# Substitutions in a minibinder against a Tc1-like transposase domain

A binder at this site had to cover nonpolar side chains while accommodating the charged and polar groups interspersed with them. The target was the Tc1-like transposase DDE domain-containing protein of Myotis myotis, and the binder was a 70-residue design that met it with two helices. All structures and binding effects described here were computed, and none was measured.

Target sequence: MGYGSRRPVRTPLLSAVTKIKHLQFAQEHKNWTVEHWKKVMWSDESRFQLHHADGRVRIWRKQHESMHPTCMSTTLQTGGGSVMVWGMFSWHDLGPLIRVEQHLNSTTYLSIVADEVHPITLMAYPSGDGFLRQDNAPCHSAHIVQEWFQKHEGDFTLLRWPPQSPDLNPIEHLWDEVRRAIRQLVPQPSNLTELDSAIHQAWCQIPRITFQHLVESMPRRIATVMKAKGGPMKY

Starting binder sequence: SRRARLRRQLRATVEKMAEVQEVLRYLARQIQQTTDPAERRLLQAQFNEYMARFNAYFAEGKRLVRLIKQ

Modelled complex:
């Protein structure tokens, strides 16, 4: 666990409509216990820079990172080399990290879901009672992806995720742990192969208690959003 | 039965994956903490060996899931 962590405090940016959906999600799950949350497979995409163009390091230092699902929208990321990964974890353990191309399209996402997510989820929840968290990115909502999930609905349940809600997704803290570990390396990775290796090693070394505590925090996260009437929480 | 045997094999494979993941976690932490380049190279070689073992068990787990879901 990052005692004395230097991770910046973040809150998501919420419109009035997304605040309503944020509260609705919390209300729908207000009675979920830790045992329910242990059945969730958390997933997300994350990008890691090999080195920063001017301003990118300063953006991280000046801003709460909760703003940055919107900063990653579209094609804005044209800087130097980067590695993009898709990852997942549950209370039981970390899943593998999968290196993905710069922009994840629906065909590629479907192959990840069918070839990696499906078997991992069934390994963790063999009776089919697991939940999969994914965000609302267009590639996740594509018709071919939705048809695949409908065909396999007995194998797991999609957790309907509210927009602009990284404060509710515990994998965000794991990405912060990975970034922190990489930042401490001497020497820093000098090419994309070294960066990719460093990301995987940093992921693998995350202590079990760290990601288990994050899952166990979900009832408190839900309660906090309820008390804020759908307003954002720090994460 | 076939399905019961496949499920036992899957559980055994998942247990081996978990054991290897604990070794990987230990080795990754040692690599992070080590300042001696020669020791780091040795630890890195051990990490790579266990990652290959993990990937092999994961591939076996995927195969077993496909057979169970046939």
């Amino acid at each position: 666990m990052g005692y004395g962590s230097r991770r910046p405090v973040r809150t998501p940016l919420l419109s009035a409509v997304t605040k309503i959906k944020h509260l609705q999600f919390a209300q729908e799950h207000k009675n979920w216990t830790v045992e329910h949350w242990k059945k969730v497979m958390w997933s997300d995409e994350s990008r890691f820079q090999l080195h920063h163009a001017d301003g990118r390091v300063r953006i991280w230092r000046k801003q709460h990172e909760s703003m940055h699902p919107t900063c990653m929208s579209t094609t804005l990321q044209t800087g130097g080399g980067s590695v993009m990964v898709w990852g997942m974890f549950s209370w039981h353990d970390l899943g593998p990290l999968i290196r993905v191309e710069q922009h994840l399209n629906s065909t590629t996402y479907l192959s990840i879901v069918a070839d990696e997510v499906h078997p991992i989820t069934l390994m963790a929840y063999p009776s089919g009672d697991g939940f999969l968290r994914q965000d609302n990115a267009p590639c996740h909502s594509a018709h071919i992806v939705q048809e695949w999930f409908q065909k396999h609905e007995g194998d797991f349940t999609l957790l309907r995720w509210p927009p602009q809600s990284p404060d509710l997704n515990p994998i965000e803290h794991l990405w912060d742990e990975v970034r922190r570990a990489i930042r401490q390396l001497v020497p820093q990775p000098s090419n994309l192969t070294e960066l990719d290796s460093a990301i995987h090693q940093a992921w693998c070394q995350i202590p079990r208690i760290t990601f288990q505590h994050l899952v166990e925090s979900m009832p408190r996260r839900i309660a906090t959003v309820m008390k804020a009437k759908g307003g954002p929480m720090k994460y | 039965s076939r399905r019961a045997r496949l499920r036992r094999q899957l559980r055994a494979t998942v247990e081996k994956m978990a054991e290897v993941q604990e070794v990987l976690r230990y080795l990754a932490r040692q690599i992070q903490q080590t300042t001696d380049p020669a020791e780091r190279r040795l630890l890195q070689a051990q990490f790579n060996e266990y990652m290959a073992r993990f990937n092999a068990y994961f591939a076996e787990g995927k195969r077993l899931v496909r057979l169970i879901k046939q």

Each variant was made from the running best, initially the starting design. Substitutions were always in the binder.

(1) Gln32, which hydrogen-bonded to the backbone of target Ala181, was changed to Ala. The prediction was for worse binding, and the substitution was dropped. Ala32 only grazed target Gln205, and two other contacts disappeared: binder Phe47 with target Gln201, and the salt bridge from binder Lys62 to target Glu116. In this background, the glutamine may have helped to seat the binder.

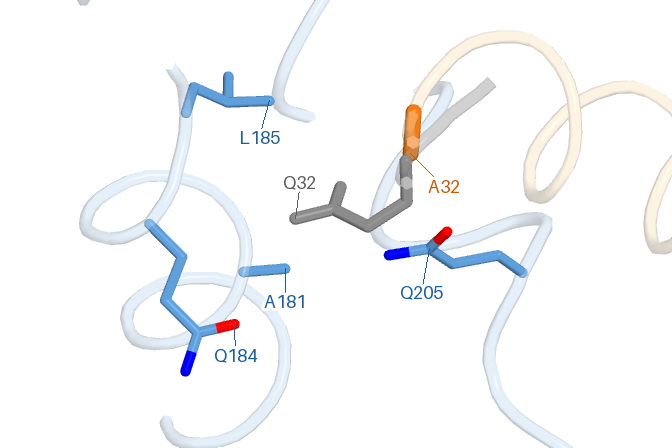
Gln32 to Ala beside target Ala181 and Gln205, with the old side chain gray, the new one orange and target residues blue. Here and below, any dashes link polar atoms that lie close in one sampled model; only those that persist from model to model count as bonds in the text.

(2) Gln21 to Trp, Gln32 to Lys and Phe58 to Trp were combined. Gln21 had touched target Asp93 and hydrogen-bonded to the Leu94 backbone, Gln32 had bonded to target Ala181, and Phe58 had rested on target Pro96, Ile120 and Met123. Predicted affinity turned out far lower, and the starting design was retained. No reliable binding geometry emerged. Two bulky indoles may have crowded the interface, although no substitution was isolated.

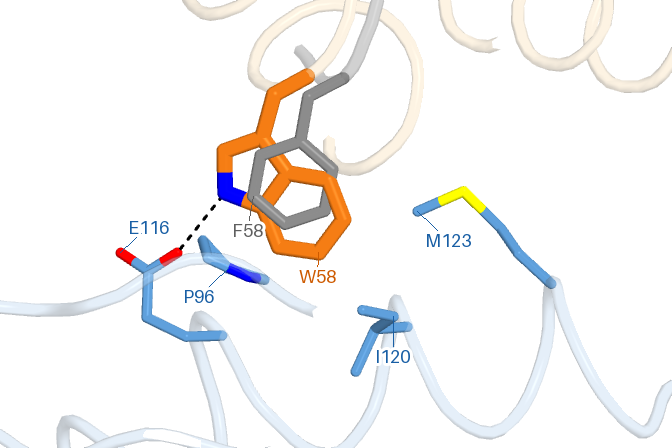
Phe58 to Trp among target Pro96, Glu116, Ile120 and Met123.

(3) Arg7 to Tyr and Arg40 to Tyr accompanied Lys62 to Arg. The original arginines had brushed target Pro126 and Val186, respectively, while Lys62 had paired with target Glu116 and lain against Pro119. The model indicated a much weaker interface, and the set was discarded. Tyr7 packed against target Pro126, but Tyr40 found no lasting partner, and binder Arg25 left target Pro207. Arg62 kept the Pro119 contact without the salt bridge, suggesting that positive charge alone did not secure that pairing.

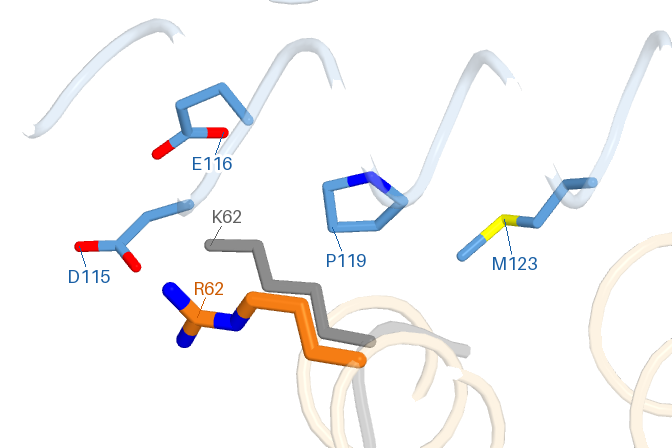
Lys62 to Arg near target Glu116 and Pro119.

(4) This variant carried Arg25 to Leu, Arg40 to Trp and Phe58 to Thr. Arg25 had formed a salt bridge with target Asp93, packed along Gln205, Ile206 and Pro207, and hydrogen-bonded to the Ile206 backbone. Arg40 had skimmed target Val186, and Phe58 had covered the nonpolar patch around target Ile120. The variant was computationally classed as strongly affinity-reducing and was not kept. It could not be placed with confidence, perhaps because two well-connected side chains were removed together.

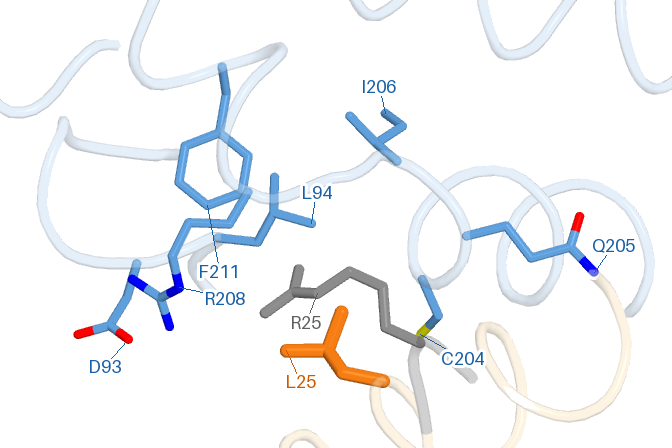
Arg25 to Leu near target Asp93, Gln205, Ile206 and Arg208.

(5) Arg29, a hydrogen-bond donor to the backbone of target Gln205, was changed to Asn. Under this substitution, predicted affinity went up, and the variant became the running best. Asn29 scarcely reached Gln205, and binder Arg25 lost its contact with target Pro207, so the contacts did not explain the gain.

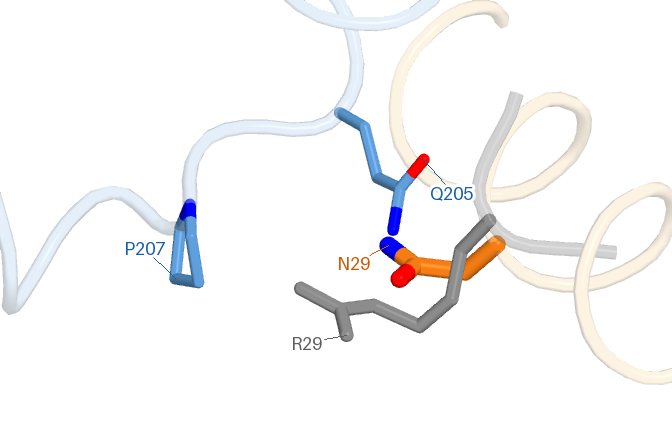
Arg29 to Asn beside target Gln205 and Pro207.

(6) Glu19 to Gln, Val20 to Ala and Arg25 to His were made together. The first two positions had no persistent target contact. Arg25 had engaged target Asp93, Gln205 and Ile206, but lay near the like charge of target Arg208. The combination appeared to improve modelled binding, and all three were carried forward. Positions 19 and 20 remained unengaged, while His25 gave up the salt bridge, hydrogen-bonded to the backbone of target Cys204 and packed against Gln205. Binder Ala28, Asn29 and Met51 gained contacts with target Cys204, Gln205 and His200, respectively. A shorter, largely neutral side chain may have eased repulsion and allowed closer approach, although its contribution was not separated.

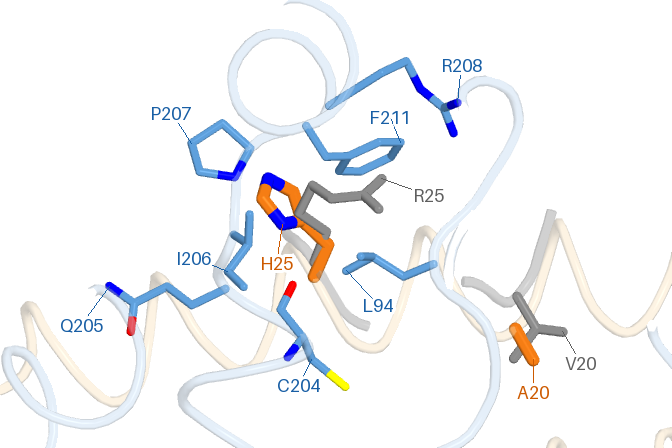
Arg25 to His and Val20 to Ala, with target Leu94, Cys204, Gln205 and Arg208.

(7) Phe47 to His, Met51 to Gln and Phe54 to Tyr altered the second helix. Phe47 had contacted target Gln201 and Cys204, Met51 target His200, and Phe54 target Pro96. The predicted result was far worse, leaving the running best unchanged. No dependable complex was obtained. All three substitutions added polarity, so the cost of burying polar groups was a plausible cause.

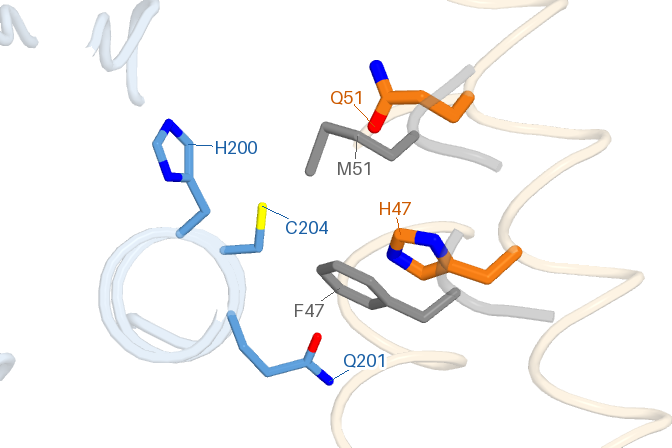
Phe47 to His and Met51 to Gln opposite target His200, Gln201 and Cys204.

(8) Gln21 to Arg was combined with Asn29 to Arg and Gly61 to Ala. Gln21 had packed against target Leu94 and bonded to its backbone, Asn29 had hydrogen-bonded to target Gln205, and Gly61 had just reached target Met123. Computed affinity turned out much lower, and the variant was set aside. Its position on the target was uncertain. It reversed the favorable substitution of variant 5 and added two positive charges to the helix passing target Arg208, either of which could have contributed.

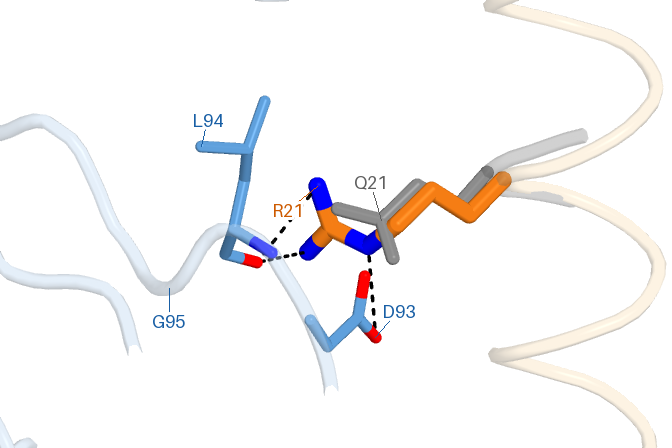
Gln21 to Arg beside target Asp93, Leu94 and Gly95.

(9) The next substitutions were Gln21 to Phe, Gln32 to Ala and Gln44 to Ser. Gln21 and Gln32 had made both packing contacts and hydrogen bonds with target Leu94 and Gln205, respectively, while Gln44 had grazed target Ser197 and Gln201. According to the model, the interface strengthened, and this became the running best. Phe21 spanned target Leu94 and Cys204, whereas Ala32 and Ser44 made only marginal contact. Binder Ala28 gained target Gln201, and Asn29 lost its hydrogen bond. Aromatic packing may have outweighed the lost polar bonds, particularly as Ala32 alone had been unfavorable earlier, but Phe21 was not tested separately.

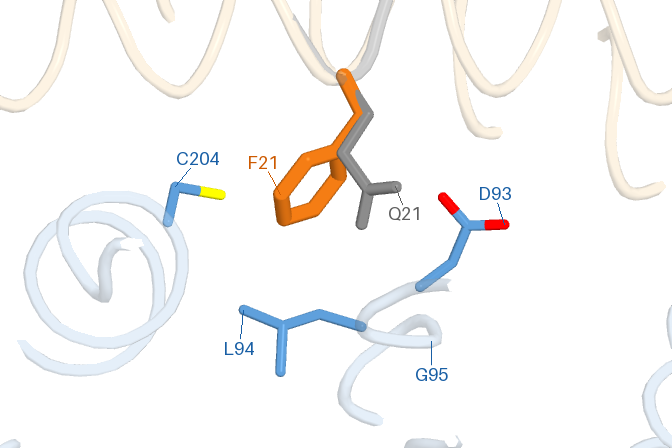
Gln21 to Phe near target Leu94 and Cys204.

(10) Lys62, still paired with target Glu116 and resting on Pro119, was changed to Glu. The prediction classed this as severely affinity-reducing, and lysine was retained. No trustworthy bound arrangement was found. The charge reversal probably replaced attraction to Glu116 with repulsion, in a region that also held target Asp115.

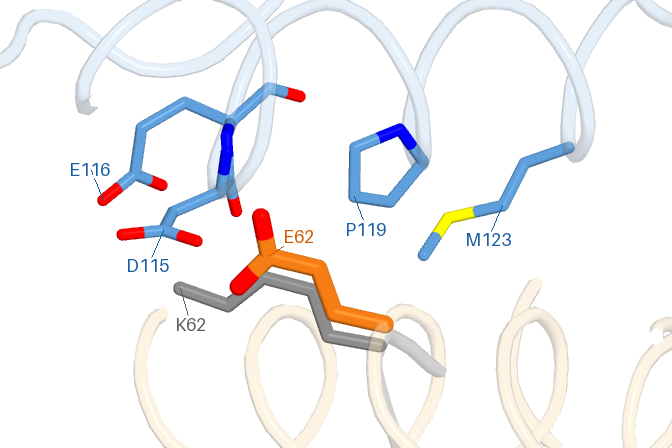
Lys62 to Glu, overlaid on the earlier design's pose, near target Asp115, Glu116 and Pro119.

(11) Ile31, which lay against target Gln201, was changed to Asn. Expected affinity held roughly steady, and the running best kept isoleucine. Asn31 made only glancing contact with Gln201, suggesting that this packing contributed little.

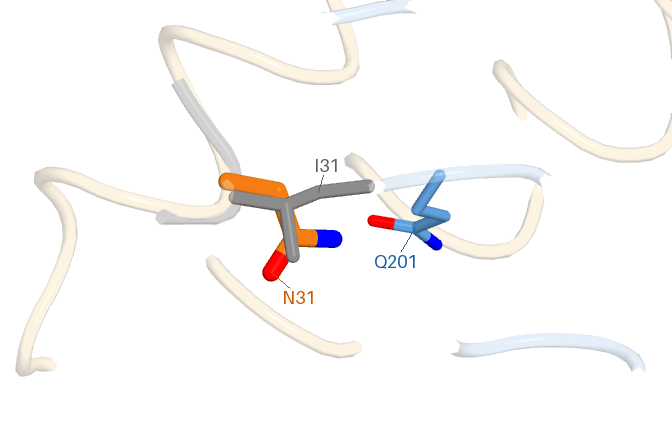
Ile31 to Asn beside target Gln201.

(12) Leu10 to Tyr, Met17 to Phe and Phe58 to Trp surrounded target Met123. Leu10 had brushed it, Met17 had packed against it, and Phe58 had covered it along with target Pro96, Glu116 and Ile120. The set appeared to impair predicted binding and was dropped. All three new rings contacted Met123, and Trp58 kept Ile120 and hydrogen-bonded to Glu116 but lost Pro96. New hydrogen bonds to the target backbone formed elsewhere, while binder Val14, Leu24 and Ala28 lost packing against target Met123, Cys204 and Gln201, respectively. The larger rings may have shifted the first helix out of its close fit.

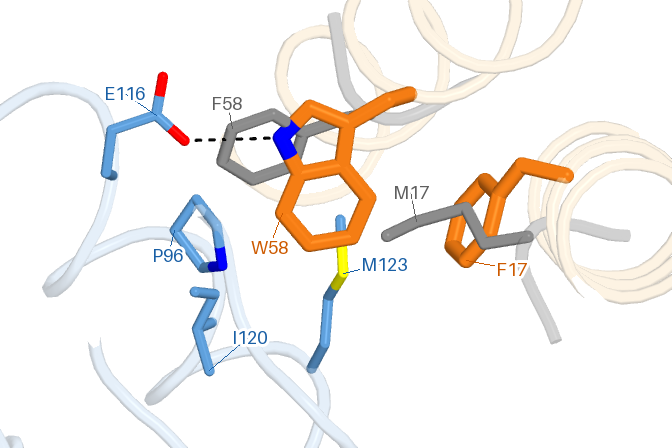
Phe58 to Trp and Met17 to Phe, with target Pro96, Glu116, Ile120 and Met123.

(13) Ala28, in contact with target Gln201, Cys204 and Gln205, was changed to Gln. The computed outcome was far worse, and alanine stayed. The binder could not be reliably positioned. A space that accommodated a methyl group probably had no room for a longer, polar side chain.

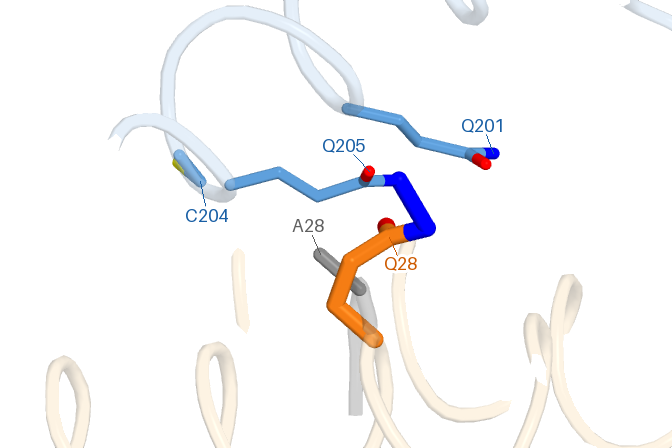
Ala28 to Gln facing target Gln201, Cys204 and Gln205.

(14) Ala32 to Tyr was joined by Phe58 to Val and Lys62 to Met. Ala32 had skimmed target Gln205, Phe58 had occupied the patch around target Ile120, and Lys62 had engaged target Glu116 and Pro119. Predicted affinity came out lower, and none was kept. Tyr32 packed against target Ala181, Leu185, Gln201, Ala202 and Gln205 and hydrogen-bonded to the Ala198 backbone, while binder Arg40 bonded to the backbone of target Val186. However, Val58 retained only Ile120, and Met62 only Pro119. The lost aromatic packing and salt bridge probably outweighed any benefit from the tyrosine.

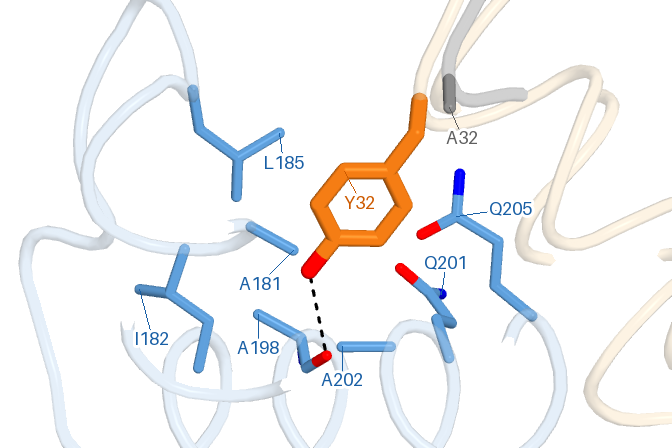
Ala32 to Tyr among target Ala181, Leu185, Ala198, Gln201, Ala202 and Gln205.

(15) Met17 to Phe, Phe21 to Leu and Ala28 to Phe were combined. Met17 had touched target Met123, Phe21 target Leu94 and Cys204, and Ala28 target Gln201, Cys204 and Gln205. The model reported a greatly weakened interface, and the variant was rejected. No convincing complex emerged. Crowding at position 28 would agree with variant 13, although the other substitutions could also have mattered.

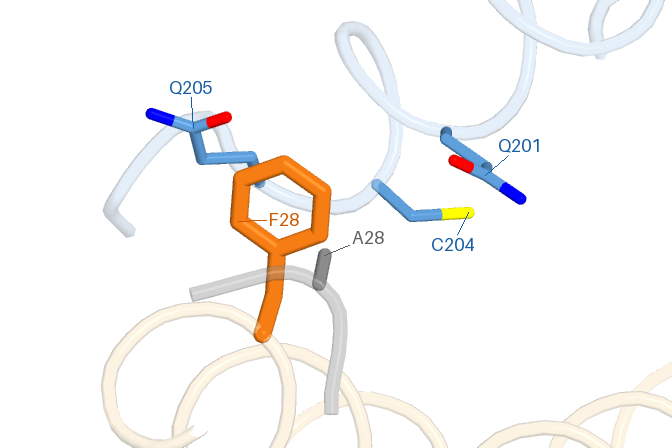
Ala28 to Phe facing target Gln201, Cys204 and Gln205.

Variant 9 was the best overall and was predicted to bind far better than the starting design. It carried Glu19 to Gln, Val20 to Ala, Gln21 to Phe, Arg25 to His, Arg29 to Asn, Gln32 to Ala and Gln44 to Ser.

Final binder sequence: SRRARLRRQLRATVEKMAQAFEVLHYLANQIAQTTDPAERRLLSAQFNEYMARFNAYFAEGKRLVRLIKQ

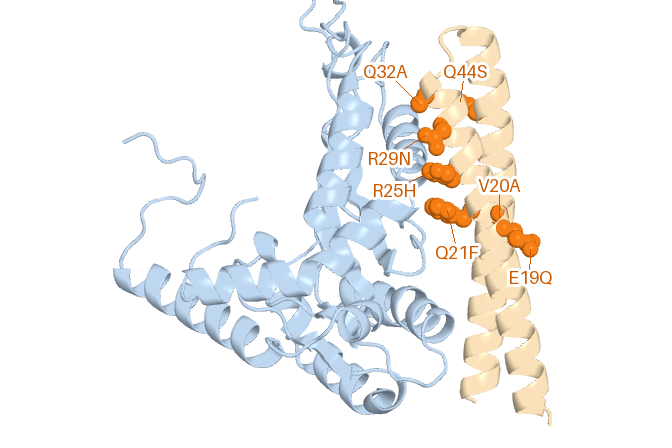
The final complex, with the target pale blue, the binder pale orange and side chains that differ from the start as orange spheres.

The predictions favored close, largely nonpolar packing on two target patches. Around target Cys204, this meant a small binder residue at position 28, supported by Phe21, Leu24, Phe47 and Met51, with His25 bonding to the target backbone and Asn preferred over Arg at position 29. Across target Pro96, Ile120 and Met123, it meant binder Phe54 and Phe58 alongside Val14, Met17 and Val65. Complementary charges bordered these patches, with binder Glu22, Lys62 and Lys69 pairing with target Arg208, Glu116 and Asp155, respectively.

Single substitutions gave the clearest support for binder Ala28, Asn29 and Lys62, and argued against a long side chain at position 28 or an acid at position 62. Combined substitutions suggested, less directly, avoiding replacement of Phe58 or added polarity at positions 47, 51 and 54. Extra hydrogen bonds and larger rings did not improve predicted binding when established packing was lost with them.